Biochemist: The target is an HTH hxlR-type domain-containing protein from Pseudomonadota, possibly just one domain of it: MDLTTSNDRIRHVFGECRRVAPVLARVGDKWSVLVIMALIDGPCRFNALKRRIDGISQQMLTRVLKLLERDGMVTRTTYPTNPPQVEYALTELGLSLSEPVMALGSWVRGNIDRIEDARERYDGRVGAGPA

The starting binder is an antibody Fv: VH: QVQLVQSGAEVKKPGSSVKVSCKASGYTHGYYFDNWVRQAPGQGLEWMGRVFLFLNTTDYAEKFKKRVTITADKSTSTAYMELSSLRSEDTAVYYCARHLWMQKQFEYWGQGTLVTVSS VL: EIVLTQSPDFQSVTPKEKVTITCSANSAEAYIYWYQQKPDQSPKLWVHGASNQSSGVPSRFSGSGSGTDFTLTINSLEAEDAATYYCHHLEGSVSTFGGGTKVEIK

Here is the predicted structure of the unmutated complex.
Amino acid sequence: MDLTTSNDRIRHVFGECRRVAPVLARVGDKWSVLVIMALIDGPCRFNALKRRIDGISQQMLTRVLKLLERDGMVTRTTYPTNPPQVEYALTELGLSLSEPVMALGSWVRGNIDRIEDARERYDGRVGAGPA
Amino acid sequence: QVQLVQSGAEVKKPGSSVKVSCKASGYTHGYYFDNWVRQAPGQGLEWMGRVFLFLNTTDYAEKFKKRVTITADKSTSTAYMELSSLRSEDTAVYYCARHLWMQKQFEYWGQGTLVTVSS
Amino acid sequence: EIVLTQSPDFQSVTPKEKVTITCSANSAEAYIYWYQQKPDQSPKLWVHGASNQSSGVPSRFSGSGSGTDFTLTINSLEAEDAATYYCHHLEGSVSTFGGGTKVEIK
């Protein structure tokens, strides 16, 4: 591939956008990220997972778990108890995704004061209104 | 076959620190949480905390949170547990134990390290 | 915080008799694992909660239970079964052990 032109570099970087975009959308989804983060501690039952993720509804958690399972990021295990107990865990692929997710979280933590300062400055300008 | 080999017994004075090592050897398929569990003479098992080397994350039992530091070295496949401000009630055998990231049972245990705290 | 309560603390049992050890959790979300520990040895994974024993564990050992209550049973006690048995639960990132049950041959 010839990367000497601007169009070629753009096409090279984003050449598989239709294939990767759904996965990138998963990484950008707040609830999916929080589910992945909650599961780095190991296998977890639905209700325990719901309690650990503040504000998530049962419907949303169900949807996210199904989407992550469909993408091969999460798996289910059924234990032979009465009633049967179901736990969710990261697959090896899902565990590998947690690494870049944690790095993004680290960047946010390292810059949160700067971001909040910028937000305050913006809100001050917007609130002042035109004269 | 996985083996967990711990460092040797130690005798410490009150107020000092101890650092126990746990080296994994043999075939290690998958990713493991390395746990530390202690047992005072004649007493039960007490979980202290764990480290997940793959993500470099740690979790501590509340009782030990302010005195224990658990670390790991990827290049040597070795986990470490350091307990500070030792007291006589910290006299115990200290075990390392592992579970796979997708599981909860402690399948592999080290041989234990006796730490004796006496003046 | 999960608490595991084992009972009894100690049993002295005639050979060939049945041994029953209980482990009760303060949460219905518990699933436990049983460990055997002989004097001066490391614990060994022995029985999964409500299922059969780990590889190499005699068939006389069985686990049962669900919800908050789990039982380890030794159907016919042998001399080599004299040990201390612990139940264990991992919830989230926190592990908890029961207080242990020491089993001796009478």
């Amino acid at each position: 591939m010839d990367l000497t032109t601007s169009n070629d570099r753009i096409r090279h970087v984003f050449g598989e956008c239709r294939r990767v975009a759904p996965v990138l959308a998963r990484v950008g989804d707040k609830w999916s990220v929080l589910v992945i983060m909650a599961l780095i501690d190991g296998p977890c039952r639905f209700n325990a997972l719901k309690r650990r993720i503040d504000g998530i509804s049962q419907q949303m958690l169900t949807r996210v778990l199904k989407l992550l399972e469909r993408d091969g990021m999460v798996t289910r295990t059924t234990y032979p108890t009465n009633p049967p107990q179901v736990e969710y865990a990261l697959t090896e692929l899902g565990l590998s995704l947690s690494e870049p997710v944690m790095a993004l979280g680290s960047w946010v933590r390292g810059n949160i004061d700067r971001i909040e300062d910028a937000r305050e400055r913006y809100d001050g300008r917007v609130g002042a209104g035109p004269a | 076959q996985v083996q967990l080999v711990q460092s040797g017994a130690e005798v410490k004075k009150p107020g000092s620190s101890v650092k126990v090592s746990c080296k994994a050897s043999g075939y290690t398929h998958g990713y493991y949480f390395d746990n530390w569990v202690r047992q005072a003479p004649g007493q039960g098992l007490e979980w202290m905390g764990r480290v997940f080397l793959f993500l470099n994350t740690t979790d501590y039992a509340e009782k030990f949170k302010k005195r224990v530091t658990i670390t790991a070295d990827k290049s040597t496949s070795t986990a470490y547990m350091e307990l500070s401000s030792l007291r006589s009630e910290d006299t115990a055998v200290y075990y390392c134990a592992r579970h796979l990231w997708m599981q909860k049972q402690f399948e592999y245990w080290g041989q234990g390290t006796l730490v004796t705290v006496s003046s | 915080e999960i608490v595991l309560t084992q009972s009894p603390d100690f049993q002295s049992v005639t050979p060939k008799e049945k041994v029953t050890i209980t482990c009760s959790a303060n949460s219905a979300e518990a699933y436990i694992y049983w460990y055997q520990q002989k004097p001066d040895q490391s614990p060994k994974l022995w029985v999964h909660g409500a299922s059969n024993q780990s590889s190499g564990v005699p068939s006389r050992f069985s686990g049962s239970g669900s919800g908050t209550d789990f039982t380890l049973t030794i159907n016919s006690l042998e001399a080599e079964d004299a040990a201390t048995y612990y139940c264990h639960h991992l919830e989230g990132s926190v592990s908890t052990f029961g207080g242990g049950t020491k089993v001796e041959i009478k």

Where does it sit?

Structural biologist: All the binding outcomes here are predictions, drawn like the structures from computer models of the complex. I number each chain sequentially, without an antibody numbering scheme.

Heavy-chain Tyr31, Phe52, Phe54 and Trp101 gather around Leu95 on a target helix, and heavy-chain Leu55 lies against the target's Ile40 and Met102. A target loop presents Asp41 to heavy-chain Phe33 and Arg50 and to light-chain Ser93. Heavy-chain Lys104 forms a salt bridge with the target's Glu87, while light-chain CDR-L1 reaches the target's Arg45, Tyr79 and Thr81.

Biochemist: What happens with light-chain Tyr33 to Glu?

Structural biologist: The predicted effect is strongly negative. This CDR-L1 tyrosine only grazes the target's Tyr79, yet with glutamate the complex cannot be modeled reliably. Losing so slight a contact hardly explains that. The ring may support neighboring loops, or a negative charge may be unwelcome there.

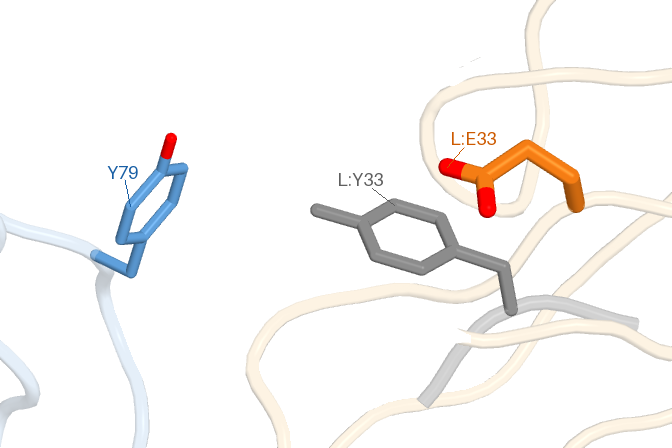
Light-chain Tyr33 to Glu near the target's Tyr79, with the old side chain gray, the new one orange and target residues blue. These views use one predicted model apiece and draw its polar contacts as dashes; the discussion ignores those that don't recur across predictions.

Biochemist: And light-chain Gly92 to Asn?

Structural biologist: That mutant also has a large negative predicted effect. The glycine, in CDR-L3, brushes the target's Asp41 and Arg52, and the mutant has no dependable placement. Glycine fits tight spaces and permits unusual backbone angles, so asparagine might crowd the site or reshape the loop.

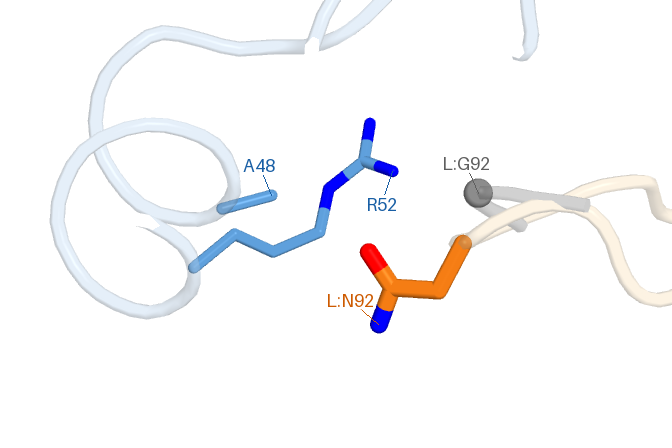
Light-chain Gly92 to Asn, overlaid on the parent's pose, with the target's Ala48 and Arg52.

Biochemist: What about its neighbor, light-chain Ser93 to Thr?

Structural biologist: In this parent sequence, the prediction is sharply negative. Serine rests against the target's Asp41, while the threonine mutant's binding arrangement is uncertain. Threonine keeps the hydroxyl and adds only a methyl group, and the contacts don't reveal why that should matter so much.

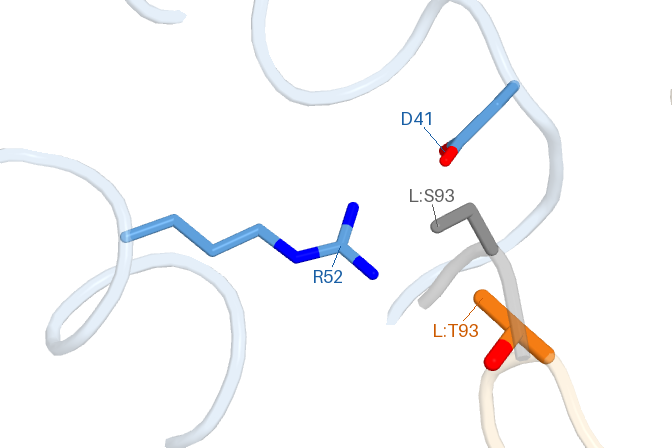
Light-chain Ser93 to Thr, with the target's Asp41 and Arg52.

Biochemist: How does light-chain Tyr31 to Leu fare?

Structural biologist: Its predicted effect is positive, and this mutant becomes the parent sequence. The CDR-L1 tyrosine lies against the target's Tyr79, on a strand, and Thr81, in the adjoining loop. Leucine keeps the Tyr79 contact and gives up Thr81. I infer that a smaller hydrophobic side chain fits more comfortably against the target's ring, and that reaching Thr81 from here is dispensable.

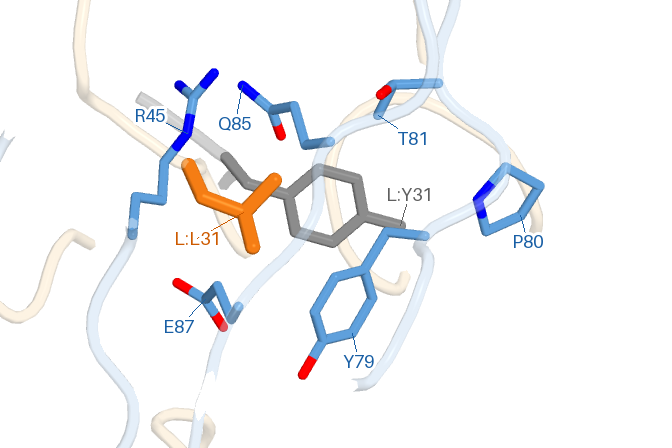
Light-chain Tyr31 to Leu, with target residues including Tyr79, Thr81 and Glu87.

Biochemist: With that leucine in place, what does light-chain Ala50 to Val do?

Structural biologist: The predicted effect is neutral, so alanine stays. At this CDR-L2 position, alanine just reaches the target's Thr81, and the larger valine settles against it. The fuller contact brings no evident benefit, which again suggests that Thr81 contributes little.

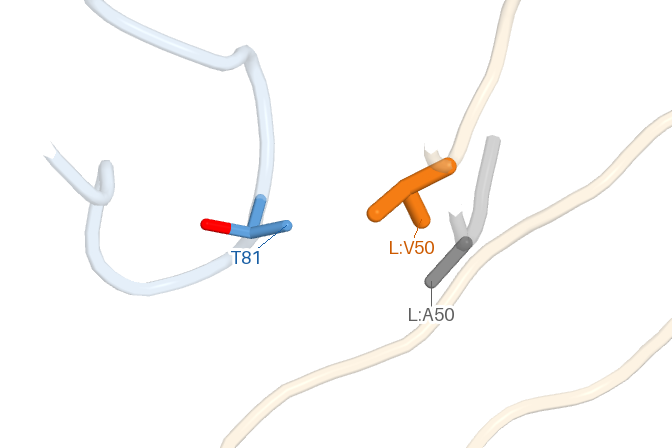
Light-chain Ala50 to Val beside the target's Thr81.

Biochemist: Suppose light-chain Ser93 to Thr is made in the current parent sequence?

Structural biologist: This time the prediction is essentially unchanged, and serine is kept. Threonine sits against the target's Asp41 as serine does. Elsewhere, heavy-chain Phe54 gains contact with the target's Glu99, while heavy-chain Arg50 loses its salt bridge to Asp41, changes that may offset each other. The two threonine mutants differ only at light-chain position 31, so either the background matters or the earlier result reflects uncertainty in the modeling.

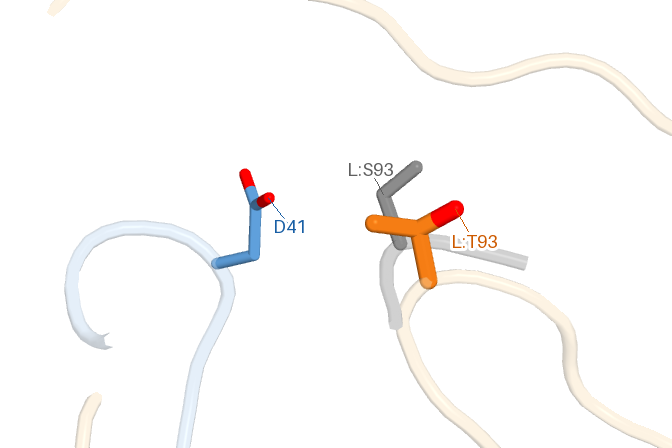
Light-chain Ser93 to Thr beside the target's Asp41.

Biochemist: And light-chain Ser51 to Asn?

Structural biologist: Again the predicted effect is negligible, and the parent sequence stands. This CDR-L2 serine touches the target's Pro80, whereas asparagine makes no lasting contact with the target. Since that costs nothing apparent, the Pro80 contact seems peripheral.

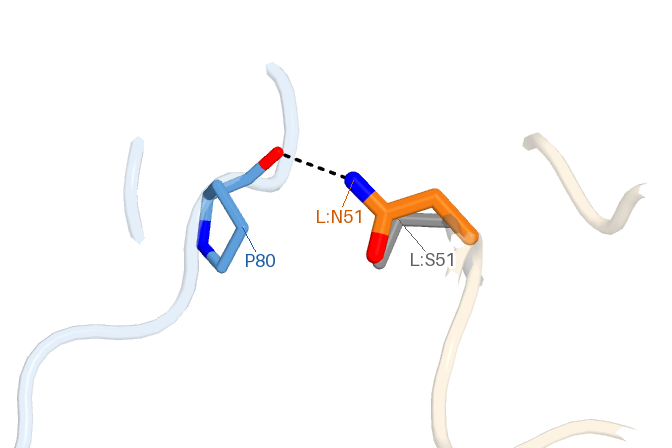
Light-chain Ser51 to Asn near the target's Pro80.

Biochemist: What comes of heavy-chain Arg50 to Ser?

Structural biologist: A strongly negative predicted effect. From CDR-H2, the arginine forms a salt bridge with the target's Asp41 and a hydrogen bond to its backbone. Serine is short and uncharged, poorly suited to either job, and the mutant cannot be placed with confidence. Arginine's reach and charge probably help anchor this target loop.

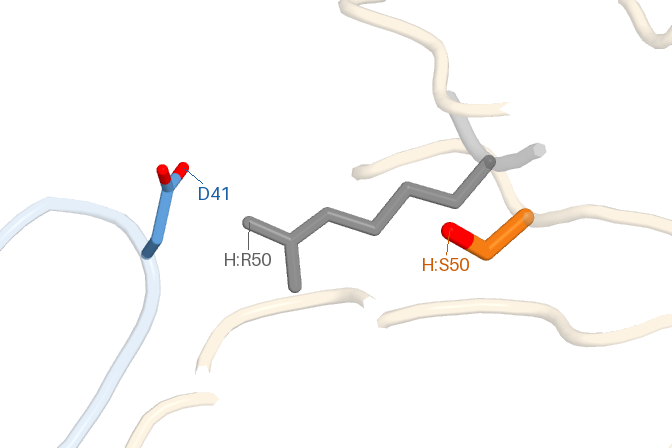
Heavy-chain Arg50 to Ser, with the target's Asp41.

Biochemist: And heavy-chain Arg50 to Pro?

Structural biologist: That is likewise predicted to be very negative, with no trustworthy model of the complex. Proline can supply neither the salt bridge nor the hydrogen bond to the target's Asp41, and it may strain the binder's backbone too. Since serine fares badly as well, loss of the arginine is the simplest shared explanation.

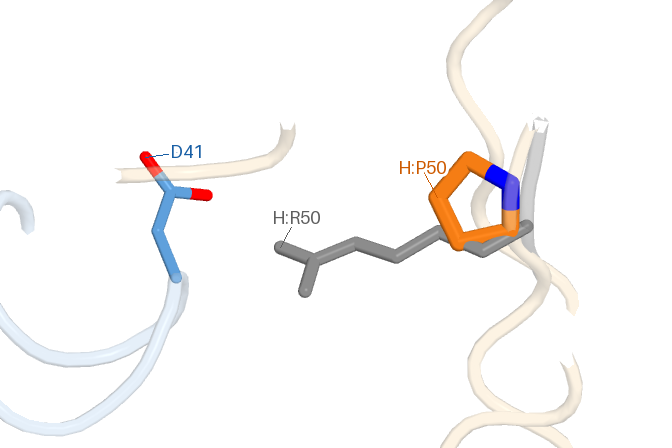
Heavy-chain Arg50 to Pro, overlaid on the parent's pose, with the target's Asp41.

Biochemist: What does heavy-chain Tyr31 to Asp do?

Structural biologist: The predicted effect is negative, though less severe. This CDR-H1 tyrosine covers Glu92 and Leu95 on the target helix, and aspartate retains only Leu95. Heavy-chain Phe52 gains contact with the target's Ile40, and heavy-chain Lys104 a hydrogen bond to the backbone of the target's Pro43, but these don't compensate. A small acid is probably a poor match for a hydrophobic leucine with a glutamate nearby.

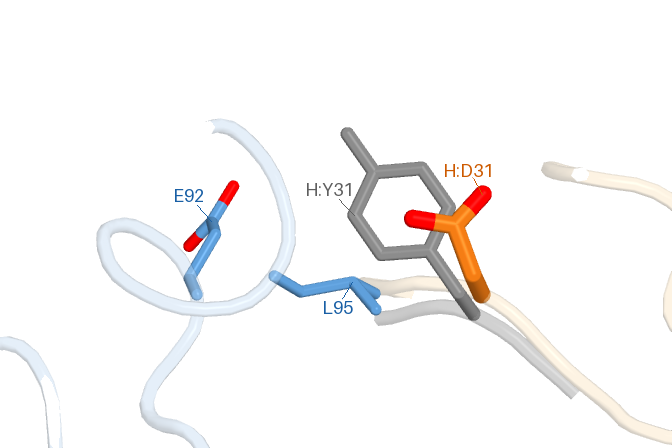
Heavy-chain Tyr31 to Asp, with the target's Glu92 and Leu95.

Biochemist: How about heavy-chain Tyr31 to Trp?

Structural biologist: Here the prediction is heavily negative. Tyrosine's contacts with the target's Glu92 and Leu95 give way to a complex too uncertain to interpret. Tryptophan is aromatic but bulkier, and lacks the hydroxyl. Together with the aspartate result, this suggests a space that suits tyrosine's particular size and shape.

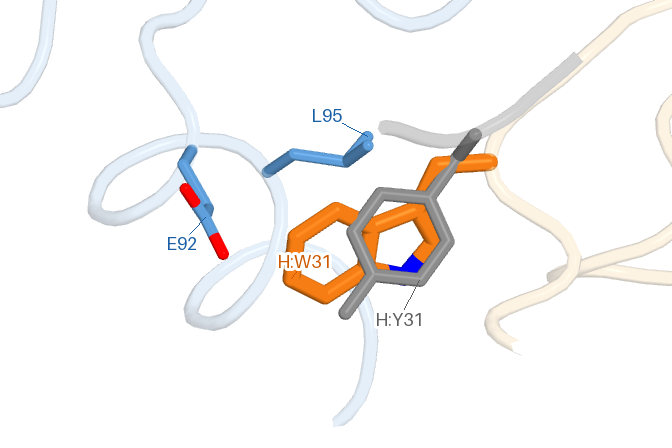
Heavy-chain Tyr31 to Trp, with the target's Glu92 and Leu95.

Biochemist: And heavy-chain Phe33 to Tyr?

Structural biologist: The substitution has a large negative predicted effect. The CDR-H1 phenylalanine leans on the target's Asp41, and with tyrosine no convincing arrangement emerges. The only addition is a hydroxyl, which might lack room or be buried without a hydrogen-bond partner.

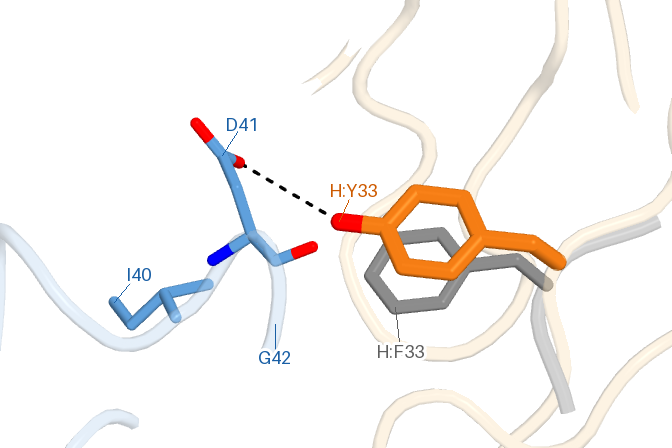
Heavy-chain Phe33 to Tyr, with the target's Ile40, Asp41 and Gly42.

Biochemist: What happens with light-chain Ser93 to Arg?

Structural biologist: The predicted effect is neither positive nor negative to any real degree, so serine remains. Arginine keeps serine's contact with the target's Asp41 and adds a salt bridge to it, but heavy-chain Arg50 loses its own. One arginine seems simply to replace the other as the aspartate's partner.

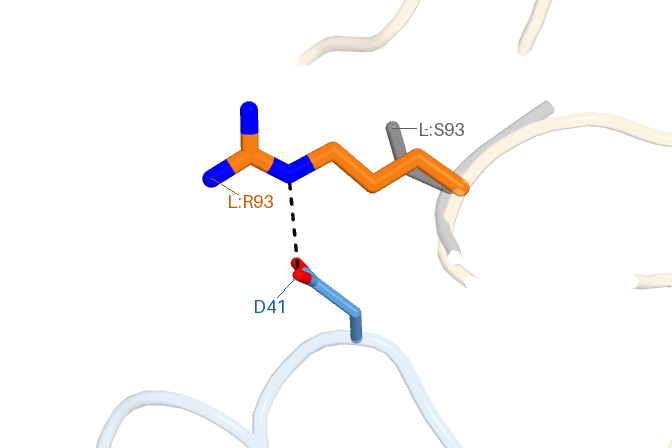
Light-chain Ser93 to Arg beside the target's Asp41.

Biochemist: And heavy-chain His99 to Arg?

Structural biologist: The predicted effect is strongly positive, and this mutant becomes the parent sequence. The CDR-H3 histidine has no persistent contact with the target, but the longer arginine donates a hydrogen bond to the backbone of the target's Asp41. Heavy-chain Arg50 gives up its bond to that backbone and keeps its salt bridge. Heavy-chain Asp59 no longer sits close to the like-charged Asp41, and heavy-chain His29 gains a hydrogen bond to the target's Glu92. The gain plausibly comes from the arginines dividing the work, along with less repulsion, though these contributions can't be separated.

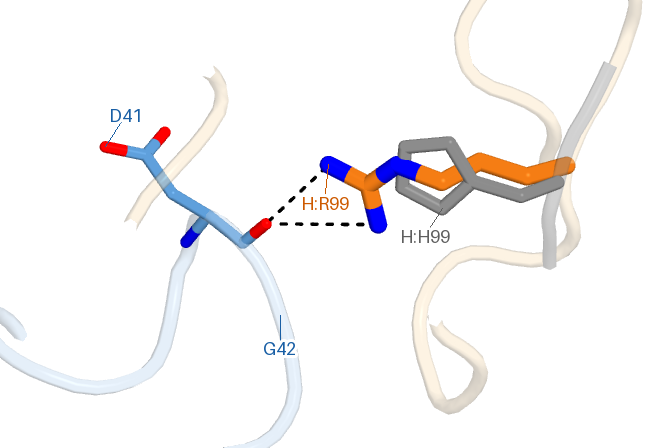
Heavy-chain His99 to Arg, with the target's Asp41 and Gly42.

Biochemist: Which design is best overall?

Structural biologist: That one, carrying light-chain Tyr31 to Leu and heavy-chain His99 to Arg. It is predicted to bind far better than the starting design, and its interface is modeled with confidence. Its sequence is: VH: QVQLVQSGAEVKKPGSSVKVSCKASGYTHGYYFDNWVRQAPGQGLEWMGRVFLFLNTTDYAEKFKKRVTITADKSTSTAYMELSSLRSEDTAVYYCARRLWMQKQFEYWGQGTLVTVSS VL: EIVLTQSPDFQSVTPKEKVTITCSANSAEALIYWYQQKPDQSPKLWVHGASNQSSGVPSRFSGSGSGTDFTLTINSLEAEDAATYYCHHLEGSVSTFGGGTKVEIK

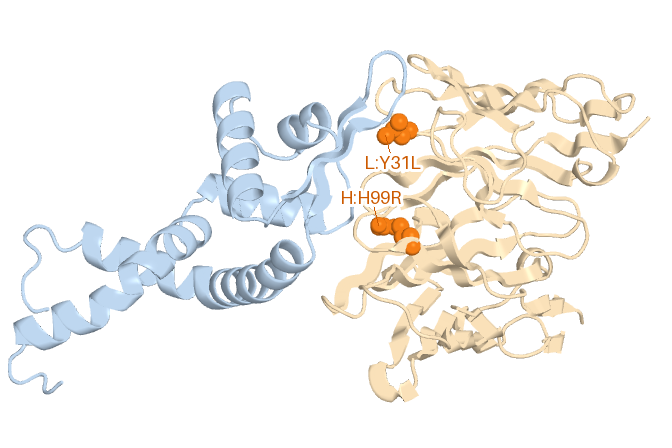
The whole final complex, with the target pale blue, the binder pale orange and the side chains that differ from the start as orange spheres.

Biochemist: So what does this target want from a binder?

Structural biologist: At the target's Asp41, the predictions favor long, positively charged hydrogen-bond donors: heavy-chain Arg50 for the side chain and heavy-chain Arg99 for the backbone, with heavy-chain Phe33 alongside. Around the target's Leu95 they favor aromatic cover, particularly tyrosine at heavy-chain position 31. Heavy-chain Phe52, Phe54, Leu55 and Trp101 also line this largely hydrophobic patch, although their roles rest on modeled contacts alone, as do the salt bridges from heavy-chain Lys104 to the target's Glu87 and light-chain Glu29 to the target's Arg45. Against the target's Tyr79, light-chain position 31 does better with leucine than with tyrosine.

The predictions argue against serine or proline at heavy-chain position 50, aspartate or tryptophan at heavy-chain 31, tyrosine at heavy-chain 33, glutamate at light-chain 33 and asparagine at light-chain 92. They show little to gain from extra contact with the target's Thr81, or from a new salt bridge to Asp41 that merely displaces the existing one.